The starting design is a nanobody that sits across the beta strands of elongation factor 1-beta from an unclassified Candidatus Bathyarchaeota archaeon.

Target: MGKLFVSMKVFPSDVNIDLEGLKERIKQALPESASMRKIQEEPVAFGLVALILHIVIPEEESGIMDLLEDRIKSVEGVSQVETLAMGRI

Starting nanobody: QVQLVESGGGLVQPGGSLRLSCAASGIIRTIFNMGWYRQAPGKQRELVARSSWNGKLTYADSVKGRFTISRDNDKSTVYLQMNSLKPEDTAVYYCNIDAVDIEEYVLRSSWGQGTQVTVSS

Modelled complex:
């Protein structure tokens, strides 16, 4: 008990962005209690590649989801973040 | 590995009803999203109904009021009740789920092999 799963889709701000650099900045921006399980690339259109994040966070930590969202949205090169799934696991 | 088995398709007359089932099995920790899609010959696969992680139900305009998606969590099964069937509902119907497995905690999307629904007089 005590774990939430979150999957997020991250849209880069630039089609020419260094995706490996973006992935690293996102990993470093995570709250300490968040665990990145996987990052996948998903081509979208016209050369734009979105990142699909798979993250586990503690259920009992107040505000952790809002903190996680804010941290990822603030990463340089992130245009938009969309939650694909969230719930207890 | 998640496996999906659809059943309940068949041949039915216009105005009839069918109930599709999709049973999920395998290494599943949590099912988040589930849905039914269909593909008629020569057409692209289209969403029919979806039950999302946040409780939202979505239906294609062409099936609203006639089709109902539901789930039985104890059986890891999703259903599509199809009433007032029309010839234009003829298609292969596919189950789709997004689930997290028990080993990697990674969200994966899985598809069934499809079940044929034919509405003909």
């Amino acid at each position: 008990m005590g774990k939430l799963f979150v999957s997020m889709k991250v849209f880069p701000s630039d089609v020419n962005i260094d995706l490996e650099g973006l992935k690293e900045r996102i990993k470093q921006a995570l709250p300490e209690s968040a665990s990145m399980r996987k990052i996948q690339e998903e081509p979208v259109a016209f050369g734009l590649v979105a990142l699909i994040l798979h993250i586990v966070i503690p259920e009992e930590e107040s505000g952790i989801m809002d903190l996680l969202e804010d941290r990822i949205k603030s990463v340089e090169g992130v245009s938009q973040v969309e939650t694909l799934a969230m719930g207890r696991i | 590995q998640v496996q999906l088995v659809e059943s309940g398709g068949g041949l039915v007359q216009p105005g009839g009803s069918l109930r599709l089932s999709c049973a999920a099995s395998g290494i599943i920790r949590t099912i988040f999203n589930m849905g039914w899609y269909r593909q008629a010959p020569g057409k692209q696969r289209e969403l029919v109904a979806r039950s999302s992680w946040n409780g939202k139900l979505t239906y294609a305009d062409s099936v609203k009021g006639r089709f109902t998606i539901s789930r039985d969590n104890d059986k890891s099964t999703v259903y599509l009740q199809m009433n007032s069937l029309k010839p234009e509902d003829t298609a292969v119907y596919y189950c789709n789920i997004d689930a997290v497995d028990i080993e990697e905690y990674v969200l994966r999307s899985s598809w069934g092999q499809g079940t044929q629904v034919t509405v003909s007089s």

Numbering runs sequentially along each chain. In CDR1, Phe32 lies against the target's Phe5, Ala85 to Gly87, and Ile89. Asn33 and CDR2's Trp53 hydrogen-bond to the backbone of target Leu84, while CDR3 reaches target Phe5, Arg37, Lys38 and His54. All structures and outcomes here come from computation, not experiment.

## Variant 1: CDR1 and CDR3

Changing Thr30 to Gly, Asn33 to Asp, Val106 to Leu and Leu107 to Val will likely make binding far worse. No reliable pose emerges. Asp cannot donate a side-chain hydrogen bond as Asn can, and Val may fall short of target Phe5, Ser7 and Ala85.

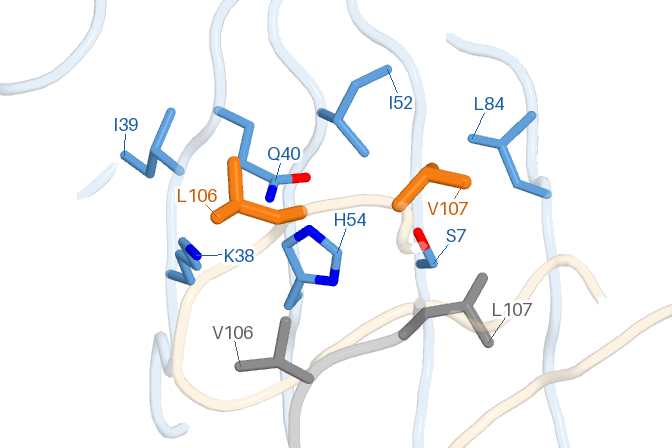
Leu107 to Val and Val106 to Leu are overlaid on the earlier pose, old side chains gray and new orange, with target residues including Ser7, Lys38 and His54 in blue. These views use one predicted model apiece and draw its polar contacts as dashes; the discussion ignores those that don't recur across predictions.

## Variant 2: Methionine at 32

Against the starting design, changing Phe32 to Met, Asp98 to Glu, Ala99 to Tyr and Val106 to Ile raises predicted affinity. This becomes the baseline.

Flexible Met32 keeps the ring's contacts except target Ile89, which binder Val100 picks up. Ile106 offers a larger hydrophobic surface to target Lys38 and His54, while positions 98 and 99 make no lasting contact. Binder Tyr105 loses target Val56, but binder Arg108 no longer sits near target Lys38. Better packing or less charge repulsion could explain the gain.

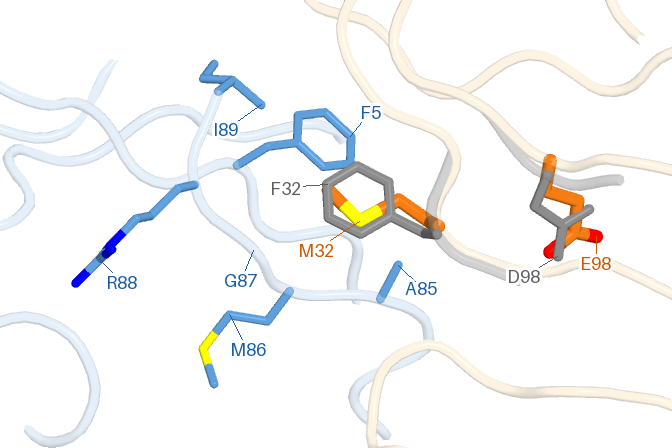
Phe32 to Met and Asp98 to Glu appear with target Phe5, Met86 and Ile89.

## Variant 3: Tyrosine at 107

The variant with Arg29 to Asn, Thr30 to Val, Glu104 to Asp and Leu107 to Tyr is dropped: predicted binding is far worse. Its placement is uncertain. Val lacks the hydroxyl of Thr30, which in the baseline bonds to target Arg88's backbone, and Tyr may crowd Leu107's site.

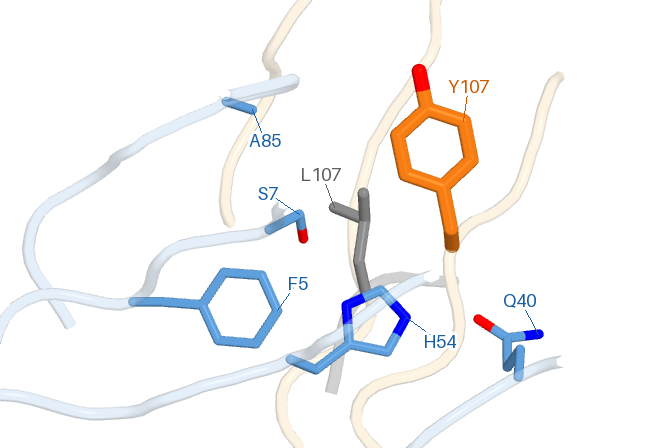
Leu107 to Tyr appears with target Phe5, Ser7 and His54.

## Variant 4: All three loops

Given Met32 to Ile, Trp53 to Ile, Ile106 to Gly and Leu107 to Tyr, the nanobody will likely bind much more weakly. No convincing complex forms. Losing both Trp53's broad ring and the side chain facing target Lys38 and His54 plausibly removes too much packing.

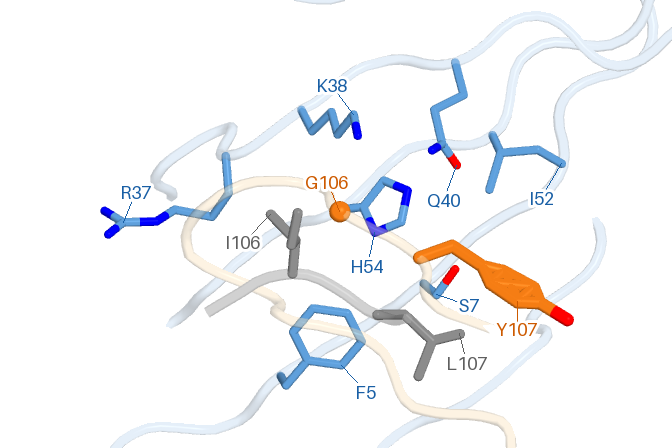
Leu107 to Tyr and Ile106 to Gly are overlaid on the earlier pose near target Phe5, Lys38 and His54.

## Variant 5: Asparagine at 106

Relative to the baseline, changing Thr30 to Ser, Glu104 to Asp, Tyr105 to Leu and Ile106 to Asn sharply lowers predicted affinity. Ser30 preserves the bond to target Arg88, and Asn106 gains one to target His54. However, the backbone hydrogen bonds from binder 104 to target Arg37 and from Leu107 to target His54 vanish, as does position 105's packing against that arginine. The new polar contact apparently cannot compensate for a loosened CDR3.

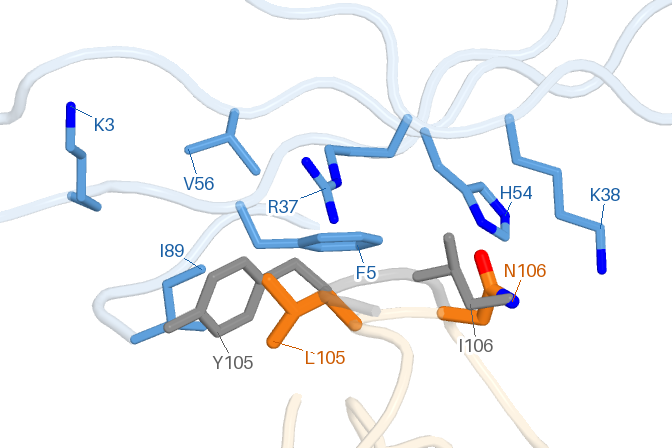
Ile106 to Asn and Tyr105 to Leu appear with target Arg37, Lys38 and His54.

## Variant 6: Arginine at 107

The variant with Arg29 to Ser, Glu104 to Tyr, Tyr105 to Leu and Leu107 to Arg is set aside, with far weaker binding expected. Its contacts are unresolved, but Arg107 would bring charge to the largely nonpolar patch around target Phe5 and Ala85.

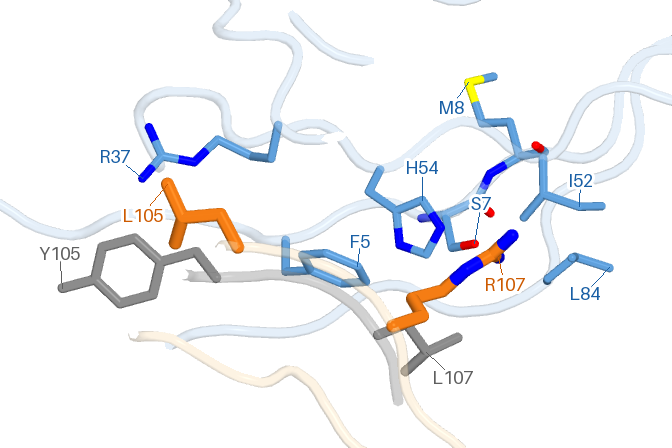
Tyr105 to Leu and Leu107 to Arg are overlaid on the earlier pose near target Phe5, Arg37 and His54.

## Variant 7: Added glutamates

Changing Arg29 to Glu, Trp53 to Phe, Tyr105 to Val and Leu107 to Glu will likely weaken binding greatly. There is no dependable pose to inspect. Phe lacks Trp's ring NH for bonding to target Leu84, and burying Glu107 is probably costly.

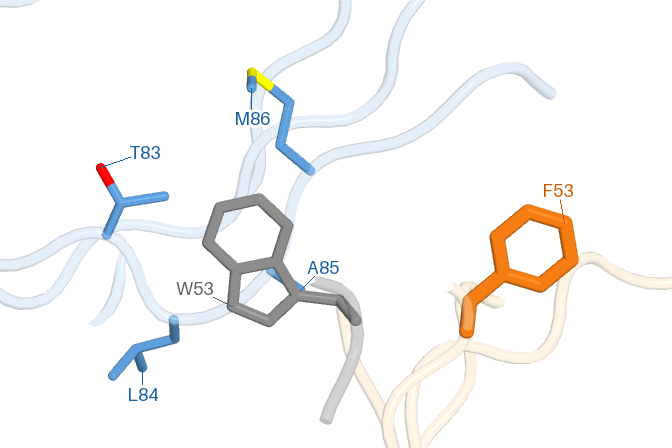
Trp53 to Phe is overlaid on the earlier pose beside target Thr83 to Met86.

## Variant 8: Positive charges in CDR3

Against the baseline, changing Met32 to Asn, Tyr105 to Arg, Ile106 to Lys and Leu107 to Phe steeply lowers computed affinity. The nanobody finds no clear seat, perhaps because its new positive charges would face target Arg37 and Lys38.

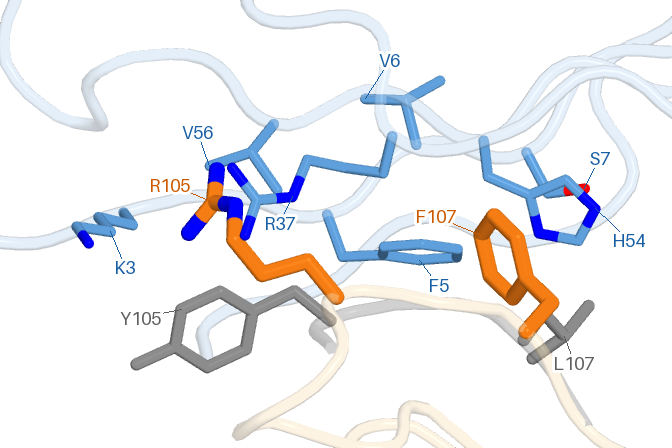
Leu107 to Phe and Tyr105 to Arg are overlaid on the earlier pose near target Phe5, Arg37 and His54.

## Variant 9: Hydrogen-bonding positions

The variant with Asn33 to Lys, Trp53 to Tyr, Val100 to Leu and Glu104 to Trp is dropped, with much poorer predicted binding. Its pose is doubtful. The replaced residues include partners of target Leu84 and Arg37, so both sides of the interface may suffer.

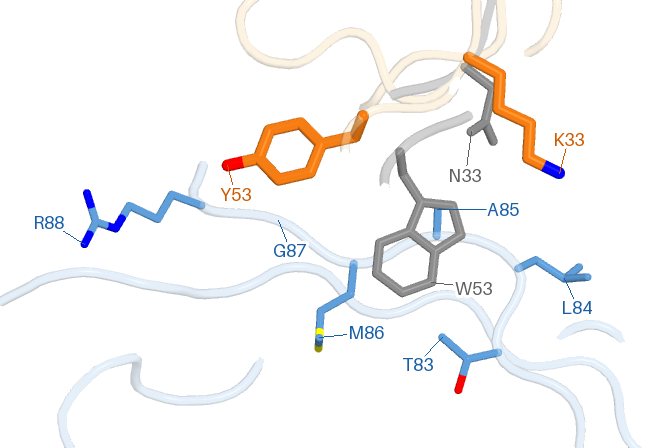
Trp53 to Tyr and Asn33 to Lys are overlaid on the earlier pose along target Thr83 to Arg88.

## Variant 10: Arginine at 106

Given Thr30 to Asp, Asn33 to Thr, Tyr105 to Met and Ile106 to Arg, the nanobody will likely bind far worse. It cannot be placed reliably. Arg106 could repel target Lys38, and the shorter Thr33 may miss target Leu84.

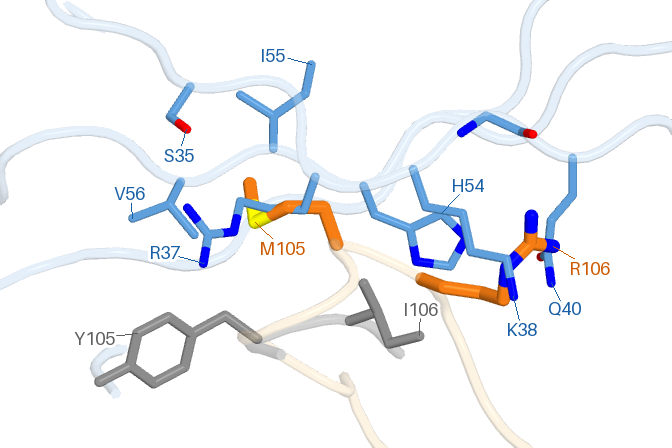
Tyr105 to Met and Ile106 to Arg are overlaid on the earlier pose near target Arg37, Lys38 and His54.

## Variant 11: Around the rim

Compared with the baseline, changing Thr30 to Asn, Ser52 to Lys, Ile102 to Glu and Glu103 to Asp raises predicted affinity. These changes join those of variant 2 in the new baseline.

Position 30 trades its hydrogen bond to target Arg88 for packing against target Ile89, which binder Arg29 releases. Trp53 loses its bond to target Leu84 but stays packed there. The other changed positions make no persistent contact before or after, so the contacts do not explain the gain.

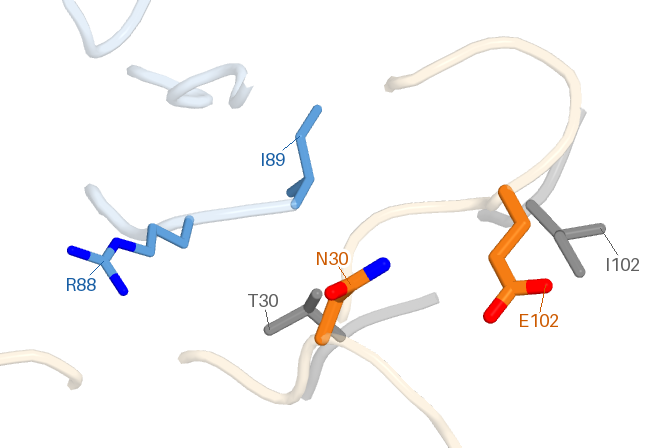
Thr30 to Asn and Ile102 to Glu appear with target Arg88 and Ile89.

## Variant 12: Histidine at 53

The variant with Asn30 to Ile, Trp53 to His, Val100 to Ile and Ile106 to Ala is discarded: modelled binding is far weaker. With no trustworthy pose, one possible reason is that His covers less of target Thr83 to Met86, and Ala less of target Arg37, Lys38 and His54.

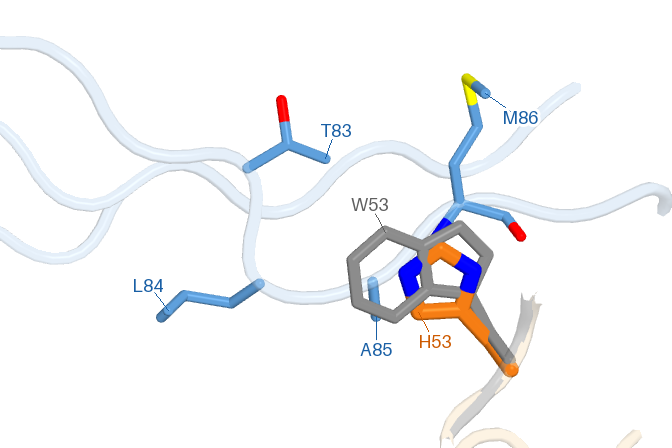
Trp53 to His is overlaid on the earlier pose beside target Thr83 to Met86.

## Variant 13: Revisiting starting residues

Changing Arg29 to Ser, Asn30 to Thr, Glu98 to Asp and Tyr99 to Ala will likely weaken binding, so the baseline stays. Thr30 only grazes target Arg88 and Ile89, and the other changed positions still lack stable contacts. Elsewhere, binder Trp53 loses target Leu84 and binder Ile106 loses target Arg37, suggesting that peripheral residues help position the loops.

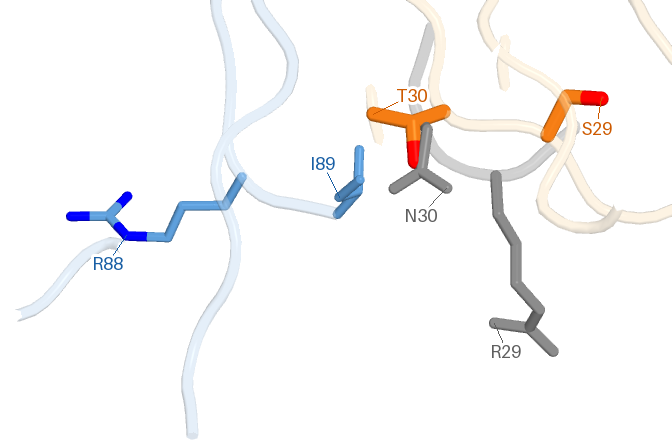
Asn30 to Thr and Arg29 to Ser appear with target Arg88 and Ile89.

## Variant 14: Valines in CDR3

Against the baseline, changing Asn30 to Asp, Tyr105 to Arg, Ile106 to Val and Leu107 to Val greatly lowers expected affinity. No clear arrangement emerges. The starting design accommodates Val106, so likelier causes include shortening Leu107 and placing Arg105 beside target Arg37.

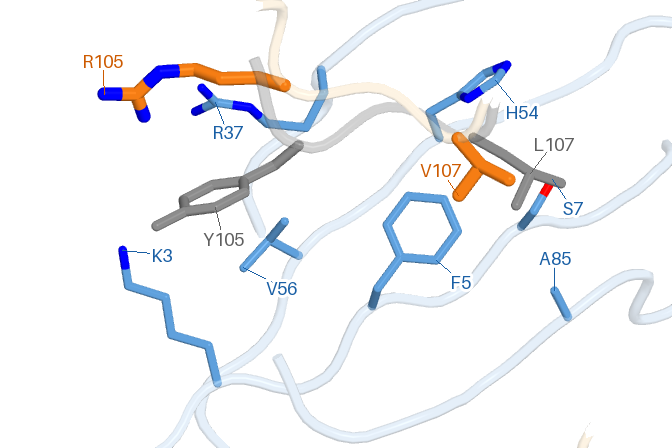
Leu107 to Val and Tyr105 to Arg are overlaid on the earlier pose near target Phe5, Arg37 and Val56.

## Variant 15: Hydrophobic swaps

The variant with Met32 to Ile, Asn33 to Leu, Trp53 to Ile and Tyr105 to Trp is dropped, with far worse predicted binding. Its geometry is uncertain, but Leu's side chain cannot replace Asn33's hydrogen bond to target Leu84, and branched Ile may fit that strand poorly.

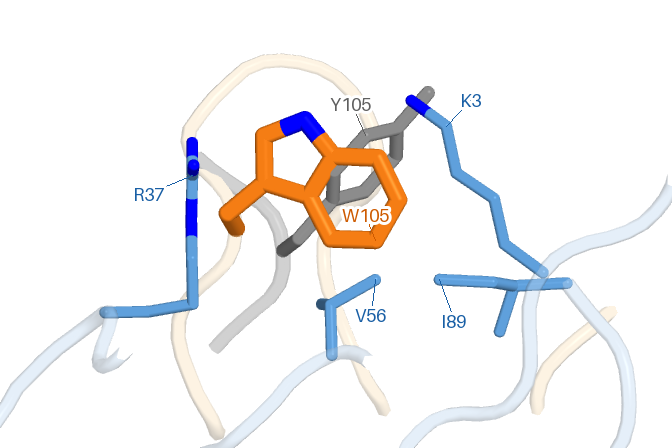
Tyr105 to Trp is overlaid on the earlier pose near target Arg37, Val56 and Ile89.

## Variant 16: Around target Phe5

Given Asn30 to Met, Met32 to Leu, Trp53 to Tyr and Val100 to Thr, the nanobody will likely bind much worse. The pose is again unreliable. Thr100 would put a hydroxyl against target Phe5 and Ile89, while Leu32 and Tyr53 may disturb nearby packing.

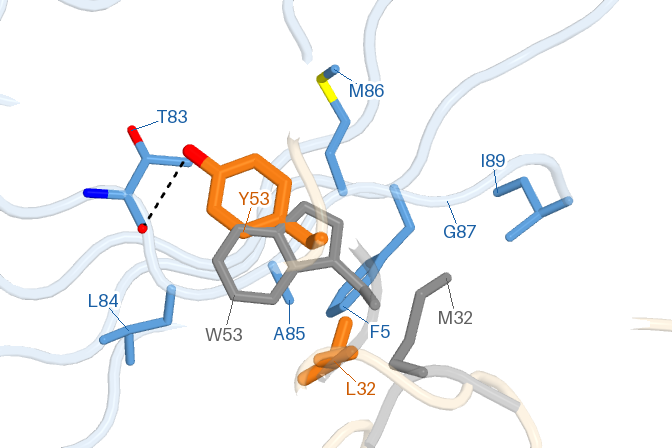
Trp53 to Tyr and Met32 to Leu appear with target Phe5, Leu84 and Met86.

## What this target wants

The best design is variant 11, combining Phe32 to Met, Asp98 to Glu, Ala99 to Tyr and Val106 to Ile with Thr30 to Asn, Ser52 to Lys, Ile102 to Glu and Glu103 to Asp. It is predicted to bind far better than the start, with moderate confidence in its interface.

Final nanobody: QVQLVESGGGLVQPGGSLRLSCAASGIIRNIMNMGWYRQAPGKQRELVARSKWNGKLTYADSVKGRFTISRDNDKSTVYLQMNSLKPEDTAVYYCNIEYVDEDEYILRSSWGQGTQVTVSS

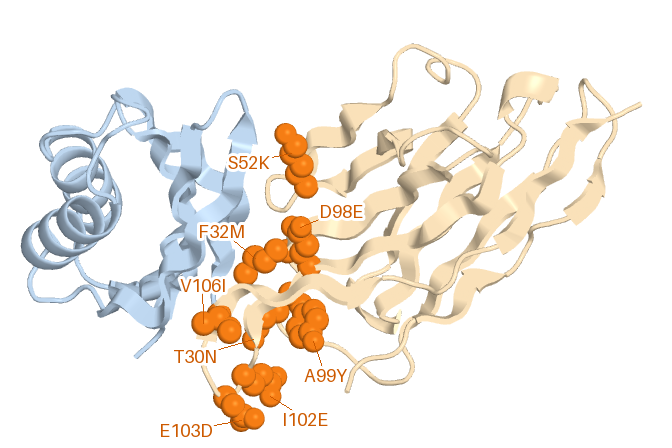
The final complex shows the target in pale blue and the binder in pale orange, with changed side chains as orange spheres.

The predictions favor close hydrophobic packing across the target's strands, secured by hydrogen bonds involving the backbone. On the binder, that means flexible Met32 and compact Val100 against target Phe5, broad Trp53 over target Thr83 to Met86, and Asn33's amide at target Leu84. CDR3 does best with Glu104 and aromatic Tyr105 at target Arg37, and aliphatic Ile106 and Leu107 around target His54.

They argue against replacing binder Asn33, Trp53, Glu104, Tyr105 or Leu107, and against positive charges facing target Arg37 and Lys38. Gains come with modest hydrophobic swaps and changes at the rim. Because every variant bundles several changes, each single-position preference remains an inference.